# Reading a nanobody interface on ribosomal protein bS6

The target is bS6, a protein of the small ribosomal subunit, from *Caminibacter mediatlanticus*. The site lies mainly across its β-strands, where methionines, isoleucines and tyrosines mix with charged side chains, and extends to a loop and a helix.

Target sequence: MSLRHYETMVIVKPTLTDEEKEAIIDNIKKVISDFKGEVVAVDNIGVRELAYPIEKFERGHYYIIYYKAPAEAVIELERQLRYNEEVLRFMTVKYETKKDIKRWEEMAKNV

Starting nanobody: EVQLVESGGGVVQPGGSLRLSCVASRIPYTIYFMAWYRQTPGNQRDWLATIDLDGSTRYADSVKGRFTVSRDNAKNTVYLQMNSLRPEDTALYYCRDDVRDYWGQGTLVTVSS

Modelled complex:
């Protein structure tokens, strides 16, 4: 199984408790590890005002997760995020070239 | 460090058009939401338009129909096409990465006869 470099941006409801947010992050880590992947860094960006409302929320709590995983882990992670009503939005980016992977490593290291 | 650099500002007559550019340095860098804002002296920055990584766009009511945001991911560049410009569009225009909270330096647009 080939591990590829990914980052996933996740916006969760700003009304969640710290424990509820931690549970979402822990589940992301579990999904990735179940497919023999590794979460390298979690950037807890914090609460931001949204430029446009999502599900009538005008604010959201942003995370960026840097991880290495096989493609099937990403498919399952996005499936779970899609059905989690506490998740307002998510987007995943794959880093493929040597230059892109080096930049990914620098960003993850500086979290 | 990622830097956002706006360009394309200048002086234009009412009814005219300008195209602003925002170039992100330090490629590769993922910009999930790139937004345009403008500011007049003594006021807060006003959101104008946002383009998502997938190309979806949103506009403030004040510019809808006159301004168009677009992106060229190969050039790591986001554009703001401004048509039917009015004197009240005179402002300093900024681009912003809304997720990572990086701002450009701004480019000045003056709409005056």
């Amino acid at each position: 199984m080939s591990l590829r470099h990914y980052e996933t941006m996740v916006i969760v409801k700003p009304t969640l408790t710290d424990e509820e947010k931690e549970a979402i992050i822990d589940n992301i880590k579990k999904v990735i590890s179940d497919f023999k992947g590794e979460v390298v860094a979690v950037d807890n960006i914090g609460v931001r005002e949204l430029a446009y409302p999502i599900e009538k929320f005008e604010r959201g709590h942003y995370y960026i997760i840097y991880y290495k995983a096989p493609a099937e882990a990403v498919i399952e992670l996005e499936r779970q995020l899609r059905y989690n009503e506490e998740v307002l939005r998510f987007m995943t980016v794959k880093y493929e070239t040597k230059k892109d992977i080096k930049r990914w490593e620098e960003m993850a290291k500086n979290v | 460090e990622v830097q956002l650099v706006e360009s394309g500002g200048g002086v234009v007559q009412p009814g005219g058009s300008l195209r602003l550019s925002c170039v992100a340095s330090r490629i590769p860098y993922t910009i999930y939401f790139m937004a345009w804002y403008r500011q007049t002296p003594g006021n807060q920055r006003d959101w104008l338009a946002t383009i998502d990584l997938d190309g979806s766009t949103r506009y403030a009511d004040s510019v809808k129909g006159r301004f168009t945001v677009s992106r060229d991911n190969a050039k790591n560049t986001v554009y703001l096409q401004m048509n039917s410009l009015r004197p009240e569009d005179t402002a300093l225009y900024y681009c912003r990465d809304d997720v990572r909270d990086y701002w450009g330096q701004g480019t000045l647009v003056t709409v005056s006869s």

All structures and effects on binding described here come from a model that predicts structures, and none was measured in a laboratory. Residues are numbered sequentially along each chain rather than by an antibody scheme.

At the start, the binder's CDR1 lies across target E7, M9, M91 and V93, CDR2 meets target Y52, R89 and M91, and CDR3 reaches target Y62, I64 and Y66. Each round mutates the current lead, the best design so far.

## Round 1: F33D + D101W

F33D + D101W is predicted to be tolerated, with no real change, and the starting design remains the current lead. In CDR1, F33 rests against target M9, I11, Y62 and R89; aspartate trades that packing for a hydrogen bond to Y62. In CDR3, tryptophan leans on target R48, which D101 only grazes. Other contacts with target A51 and Y52 disappear. Gains and losses may offset each other.

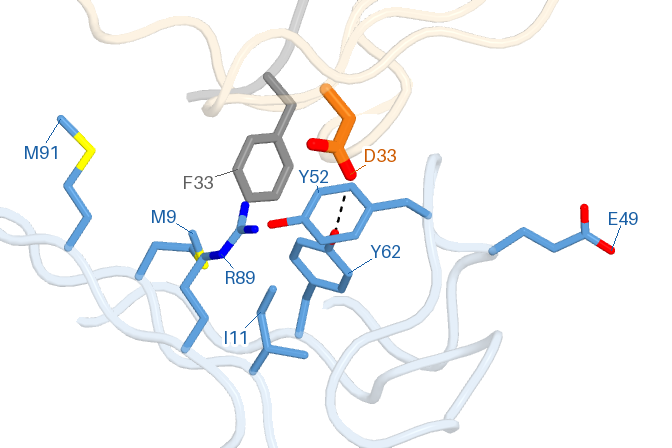
F33D, with the old side chain in gray, the new one in orange, and target residues including M9, I11, Y62 and R89 in blue. Here and below, any dashes link polar atoms that lie close in one sampled model; the discussion ignores those that don't recur across predictions.

## Round 2: Y29F

Y29F is predicted to be neutral and is not carried forward. Either ring at this CDR1 position sits against M107 on the target helix, so the tyrosine hydroxyl appears to contribute little in this arrangement.

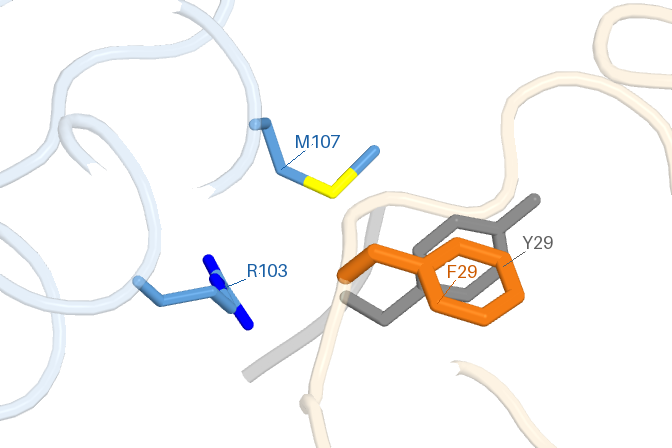
Y29F beside target R103 and M107.

## Round 3: Y32M + D98E

For Y32M + D98E, the predicted effect is severely damaging, and both are dropped. Y32 in CDR1 hydrogen-bonds to target E7 and lies against E7, M9, M91 and V93, while D98 in CDR3 only brushes target R48 and A51. The mutant cannot be placed reliably. Losing the ring and its hydroxyl is a plausible cause, though this round cannot separate the mutations.

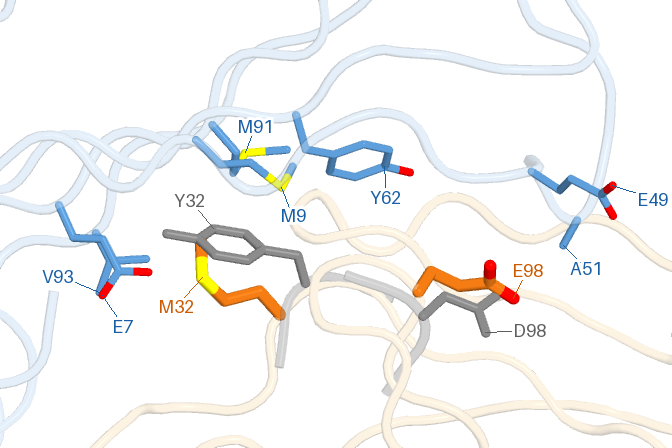
Y32M + D98E among target residues including E7, M9, A51, Y62 and M91.

## Round 4: Y32H

Y32H is predicted to be damaging, so tyrosine stays. No dependable bound arrangement emerges. Histidine is aromatic and can form hydrogen bonds, but it is shorter and more polar, and may be unable to reach target E7 while covering target M9, M91 and V93.

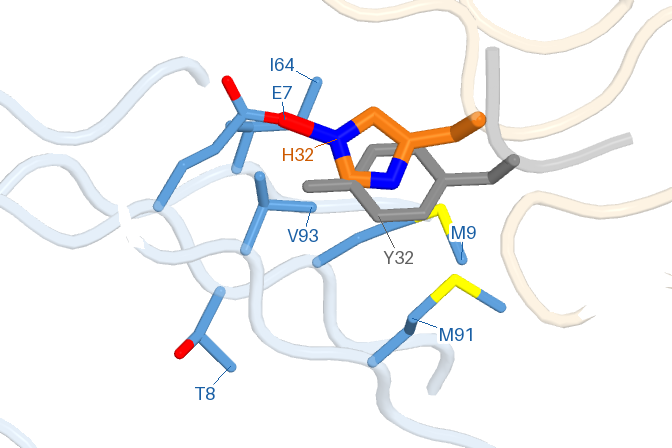
Y32H near target E7, M9, M91 and V93.

## Round 5: V99F

V99F comes out as tolerated in the prediction, without a gain, and is not kept. The larger CDR3 side chain extends its contact from target Y62 to M9, I45 and I64. Among other adjustments, binder R100 loses its salt bridge to target E7 and hydrogen bond to target Y66. The extra nonpolar contact may be paid for by these polar losses.

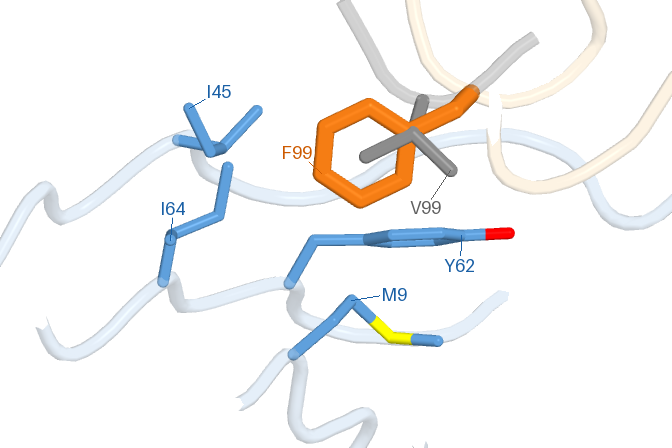
V99F with target M9, I45, Y62 and I64.

## Round 6: T30N + R100T

T30N + R100T is predicted to be strongly advantageous and becomes the current lead. In CDR1, asparagine gives up threonine's contact with target V93, keeps the hydrogen bond to target Y95 and adds one to target E7. In CDR3, threonine abandons arginine's contacts with target E7, I64 and Y66 and merely skims target R48.

Binder Y29 now hydrogen-bonds to target D43 and settles against target I45 and I64. Removing arginine may free that space while asparagine takes over at E7, but neither mutation can be credited alone.

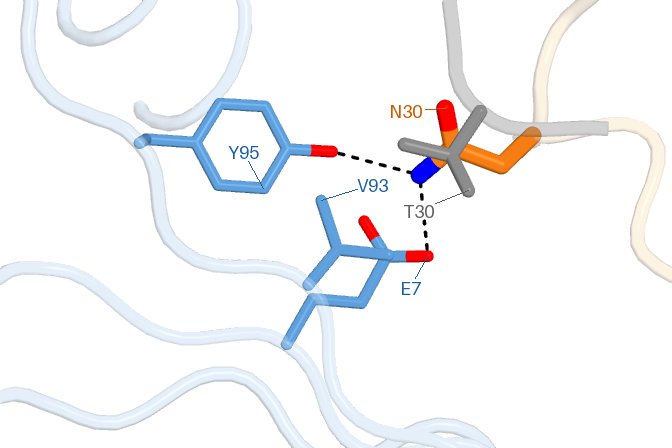
T30N with target E7, V93 and Y95.

## Round 7: D52S + R96S

The pair D52S + R96S is predicted to be highly damaging and is discarded. D52 in CDR2 forms a salt bridge with target R89, and R96 in CDR3 lies along target E49 and hydrogen-bonds to its backbone. The short, uncharged serines keep none of this, and binder Y32 also loses contact with target V93. Either substitution could account for the decline.

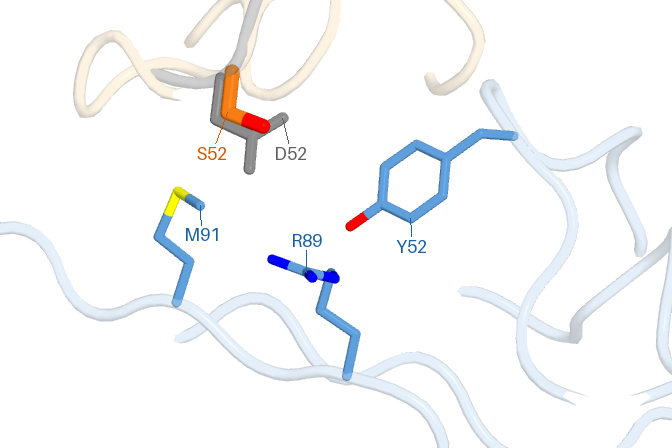
D52S near target Y52, R89 and M91.

## Round 8: R96W

R96W is predicted to be severely damaging, leaving the current lead unchanged. Tryptophan contacts target E49 and A51, but arginine's hydrogen bond to the E49 backbone is gone, as is one from binder framework residue W47 to the target A51 backbone. This loop seems to need well-placed hydrogen-bond partners more than added bulk.

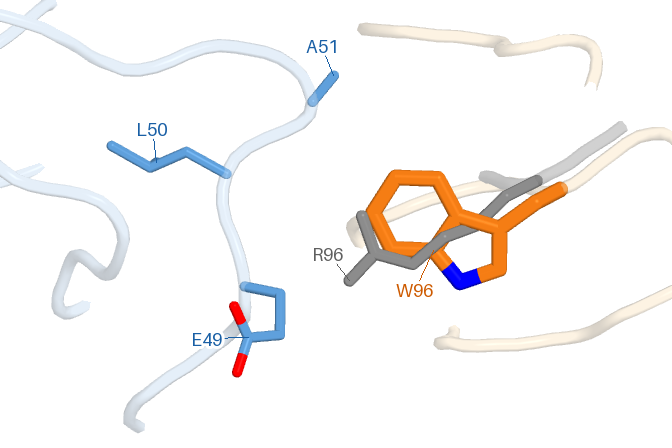
R96W beside target E49, L50 and A51.

## Round 9: A35L

With A35L, the prediction is strongly damaging, and alanine is retained. At the end of CDR1, leucine presses against target A51, which alanine scarcely reaches. Binder V99 gains contact with target I45, while binder Y29 loses target D43, I45 and I64. The added bulk may disturb the fit well beyond its own position.

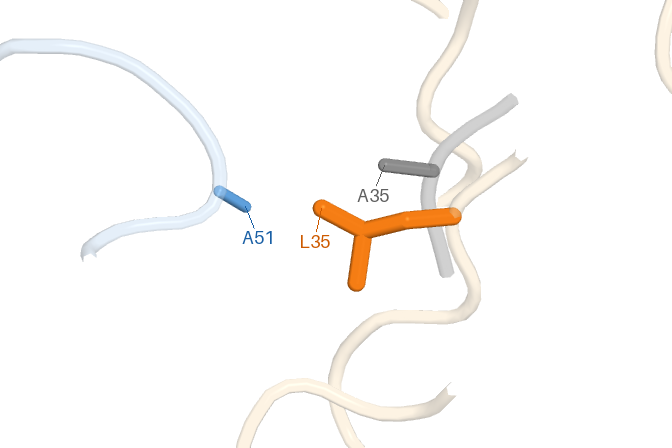
A35L next to target A51.

## Round 10: D54Y

D54Y is predicted to be advantageous and joins the current lead. Aspartate at this CDR2 position hardly meets target M91; tyrosine lies against it and hydrogen-bonds to the backbone of target T92. Aromatic rings pair well with methionine, and the longer side chain can reach the strand. These gains apparently outweigh a lost hydrogen bond from the binder I27 backbone to target R103.

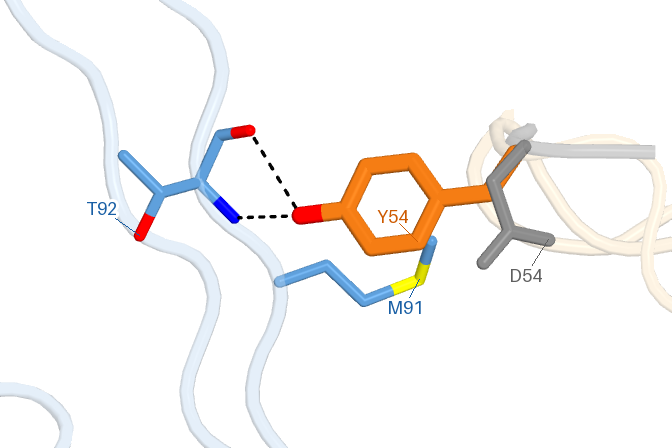
D54Y with target M91 and T92.

## Round 11: Y29F

Made in the current lead, Y29F is predicted to be damaging and is rejected. Tyrosine here hydrogen-bonds to target D43 and rests on target I45 and I64. Phenylalanine cannot form that bond and makes only glancing contact with target R103 and M107. The same mutation is neutral in round 2, which suggests that the hydroxyl matters once it has a partner.

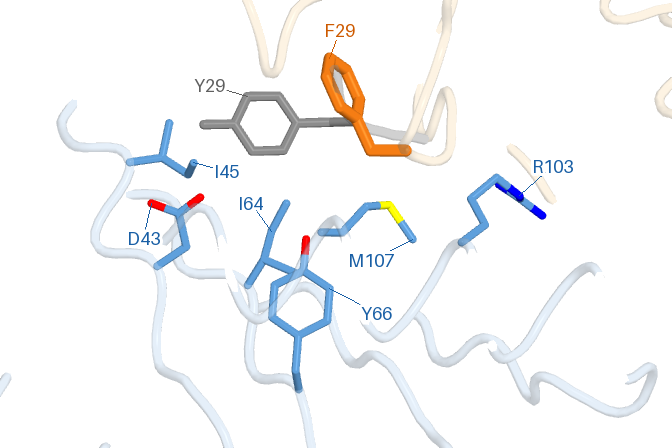
Y29F with target D43, I45, I64, R103 and M107.

## Round 12: L53I

L53I is predicted to be tolerated but no better, so leucine stays. Both isomers touch target M91 from CDR2, and binder Y32 gains some contact with target E7. Nonpolar character may matter more here than the position of the branch.

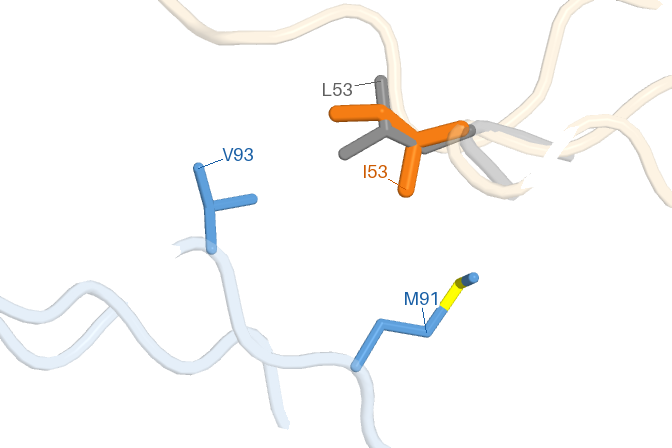
L53I beside target M91 and V93.

## Round 13: N30T + D98E

Together, N30T + D98E are predicted to be severely damaging, and the pair is set aside. Threonine loses asparagine's hydrogen bonds to target E7 and Y95. Glutamate exchanges aspartate's contacts with target A51 and Y62 for a backbone hydrogen bond to target R48. The binder shifts, and its Y29 leaves target D43, I45 and I64. This round alone cannot say which mutation drives the movement.

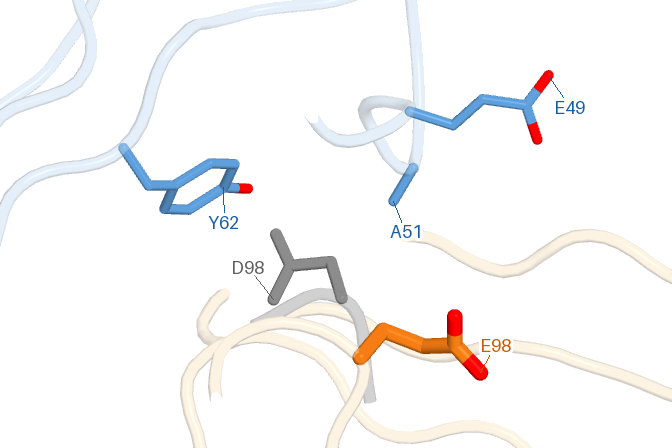
D98E near target E49, A51 and Y62.

## Round 14: R96D

R96D is predicted to be highly damaging and is not adopted. The complex is too uncertain for its contacts to be read. Aspartate cannot donate arginine's hydrogen bond to the target E49 backbone, and it may be repelled by that residue's side chain. Serine and tryptophan also lose this bond, making it a plausible common explanation.

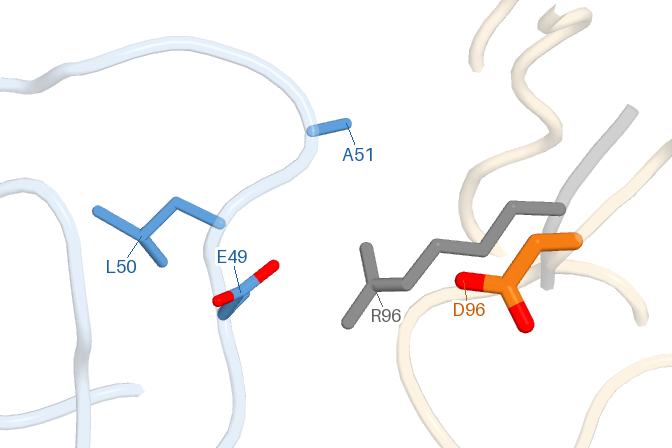
R96D with target E49, L50 and A51.

## Round 15: Y32W

The predicted effect of Y32W is damaging, so the current lead stands. Tryptophan spreads over more of the target, adding T8 and I64, but loses the hydrogen bond to target E7. Binder P28 moves against the target helix, and binder Y29 parts from target D43, I45 and I64. The larger ring may compete with Y29 for room.

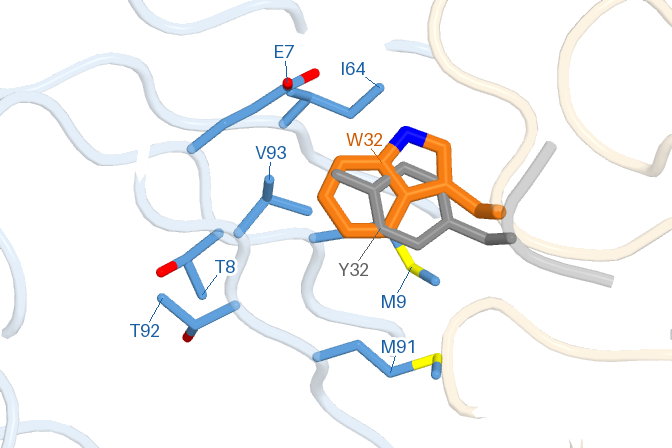
Y32W among target E7, T8, M9, I64, M91 and V93.

## Round 16: T50S

T50S is predicted to be damaging, and threonine is kept. From CDR2, T50 touches target A51 and Y52, whereas serine, lacking the methyl group, touches only Y52. Binder R58 also comes close to the similarly charged target R89. Looser packing, repulsion or both could be responsible.

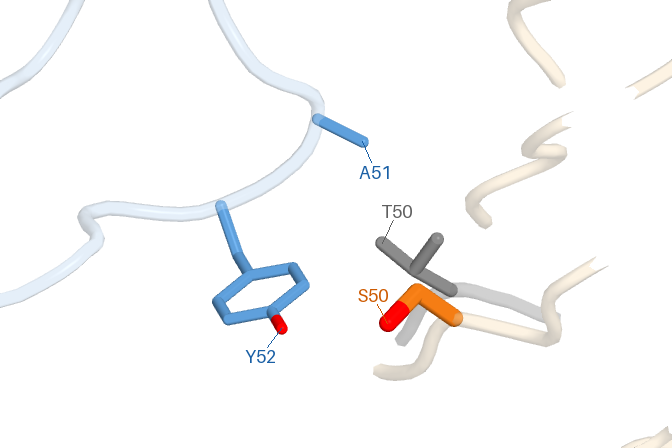
T50S beside target A51 and Y52.

## Round 17: Y32P + T100N

Y32P + T100N is predicted to be severely damaging, and neither is carried forward. The model finds no trustworthy placement. Proline removes the ring that covers target M9, M91 and V93 and the hydroxyl that meets target E7, and it constrains the CDR1 backbone. Since binder T100 only grazes target R48, Y32P is the likelier cause, although it is not isolated.

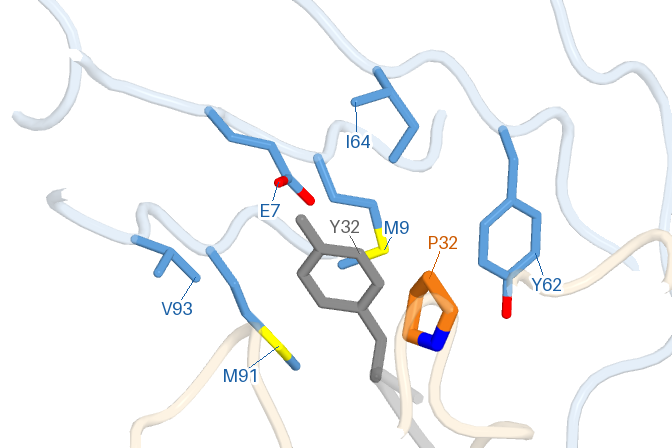
Y32P with target residues including E7, M9, M91 and V93.

## Round 18: D98E

On its own, D98E is predicted to be advantageous and enters the current lead. Glutamate keeps aspartate's packing and hydrogen bond with target Y62, and also reaches target L50 and hydrogen-bonds to the target A51 backbone. Its extra methylene probably helps it span strand and loop. The declines in rounds 3 and 13 therefore seem to reflect the accompanying mutations or their combination with D98E.

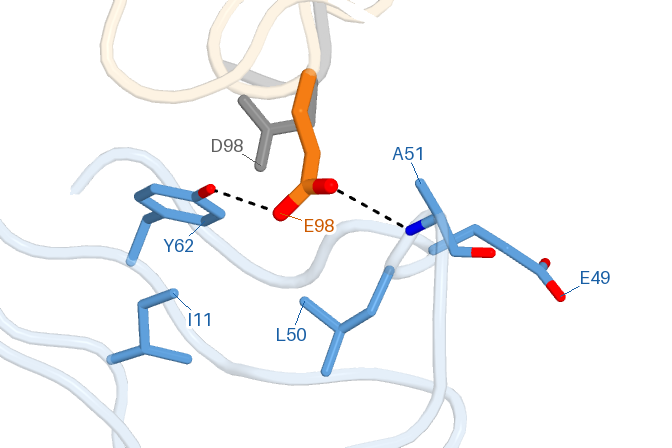
D98E with target L50, A51 and Y62.

## Round 19: T100Y

T100Y is predicted to be damaging, so threonine remains. Where threonine only skims target R48, tyrosine lies on target I45 and I64, and binder Y29 loses its hold on target D43 and I45. The tyrosines appear to compete for one patch, consistent with Y29 arriving there in the round that removes R100.

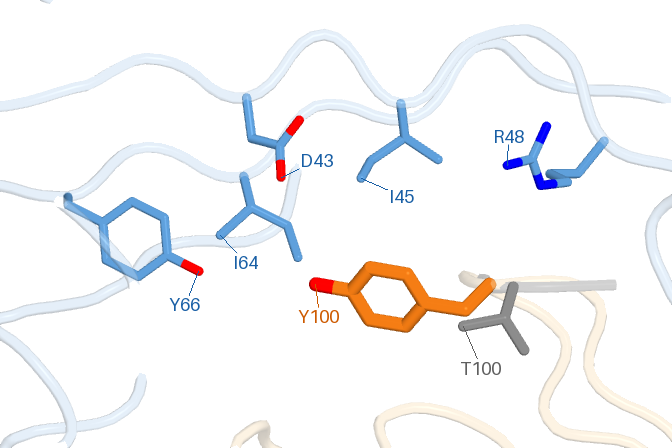
T100Y near target D43, I45, R48 and I64.

## The resulting design

The best design carries T30N + D54Y + D98E + R100T. This combination is predicted to be strongly advantageous over the start, and its interface is modelled with confidence.

Final sequence: EVQLVESGGGVVQPGGSLRLSCVASRIPYNIYFMAWYRQTPGNQRDWLATIDLYGSTRYADSVKGRFTVSRDNAKNTVYLQMNSLRPEDTALYYCRDEVTDYWGQGTLVTVSS

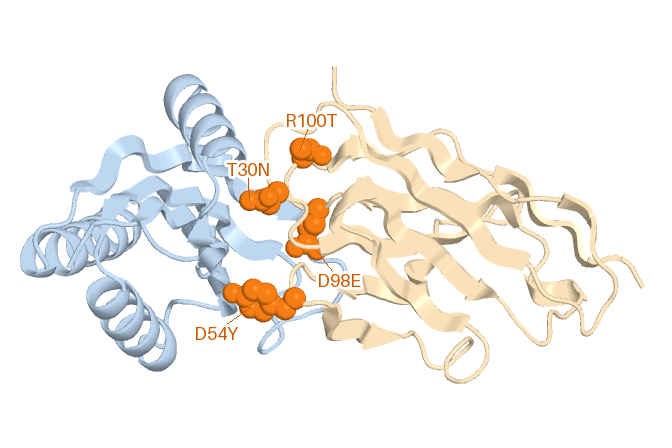
The final complex, with the target in pale blue, the binder in pale orange and side chains that differ from the start as orange spheres.

## What this target wants from a binder

Across the strands, the predictions favor aromatic packing combined with specific hydrogen bonds. In CDR1, that means Y29 for target D43, I45 and I64, and Y32 for target E7 and the M9, M91 and V93 patch, with the amide of binder N30 linking target E7 and Y95. In CDR2, they favor Y54 against target M91 and T92, and threonine over serine at position 50. Leucine or isoleucine serves at binder position 53. Binder D52 pairs with target R89, although its contribution is not tested alone.

At the target's E49 to Y52 loop, the predictions favor long polar side chains that reach the backbone: binder R96 and E98. They also favor small residues at binder positions 35 and 100.

They disfavor replacing binder Y32 or R96, removing the Y29 hydroxyl once it is engaged, and adding bulk that dislodges Y29. A larger side chain can gain contacts of its own and still leave predicted binding unchanged or worse when a neighbor loses its place.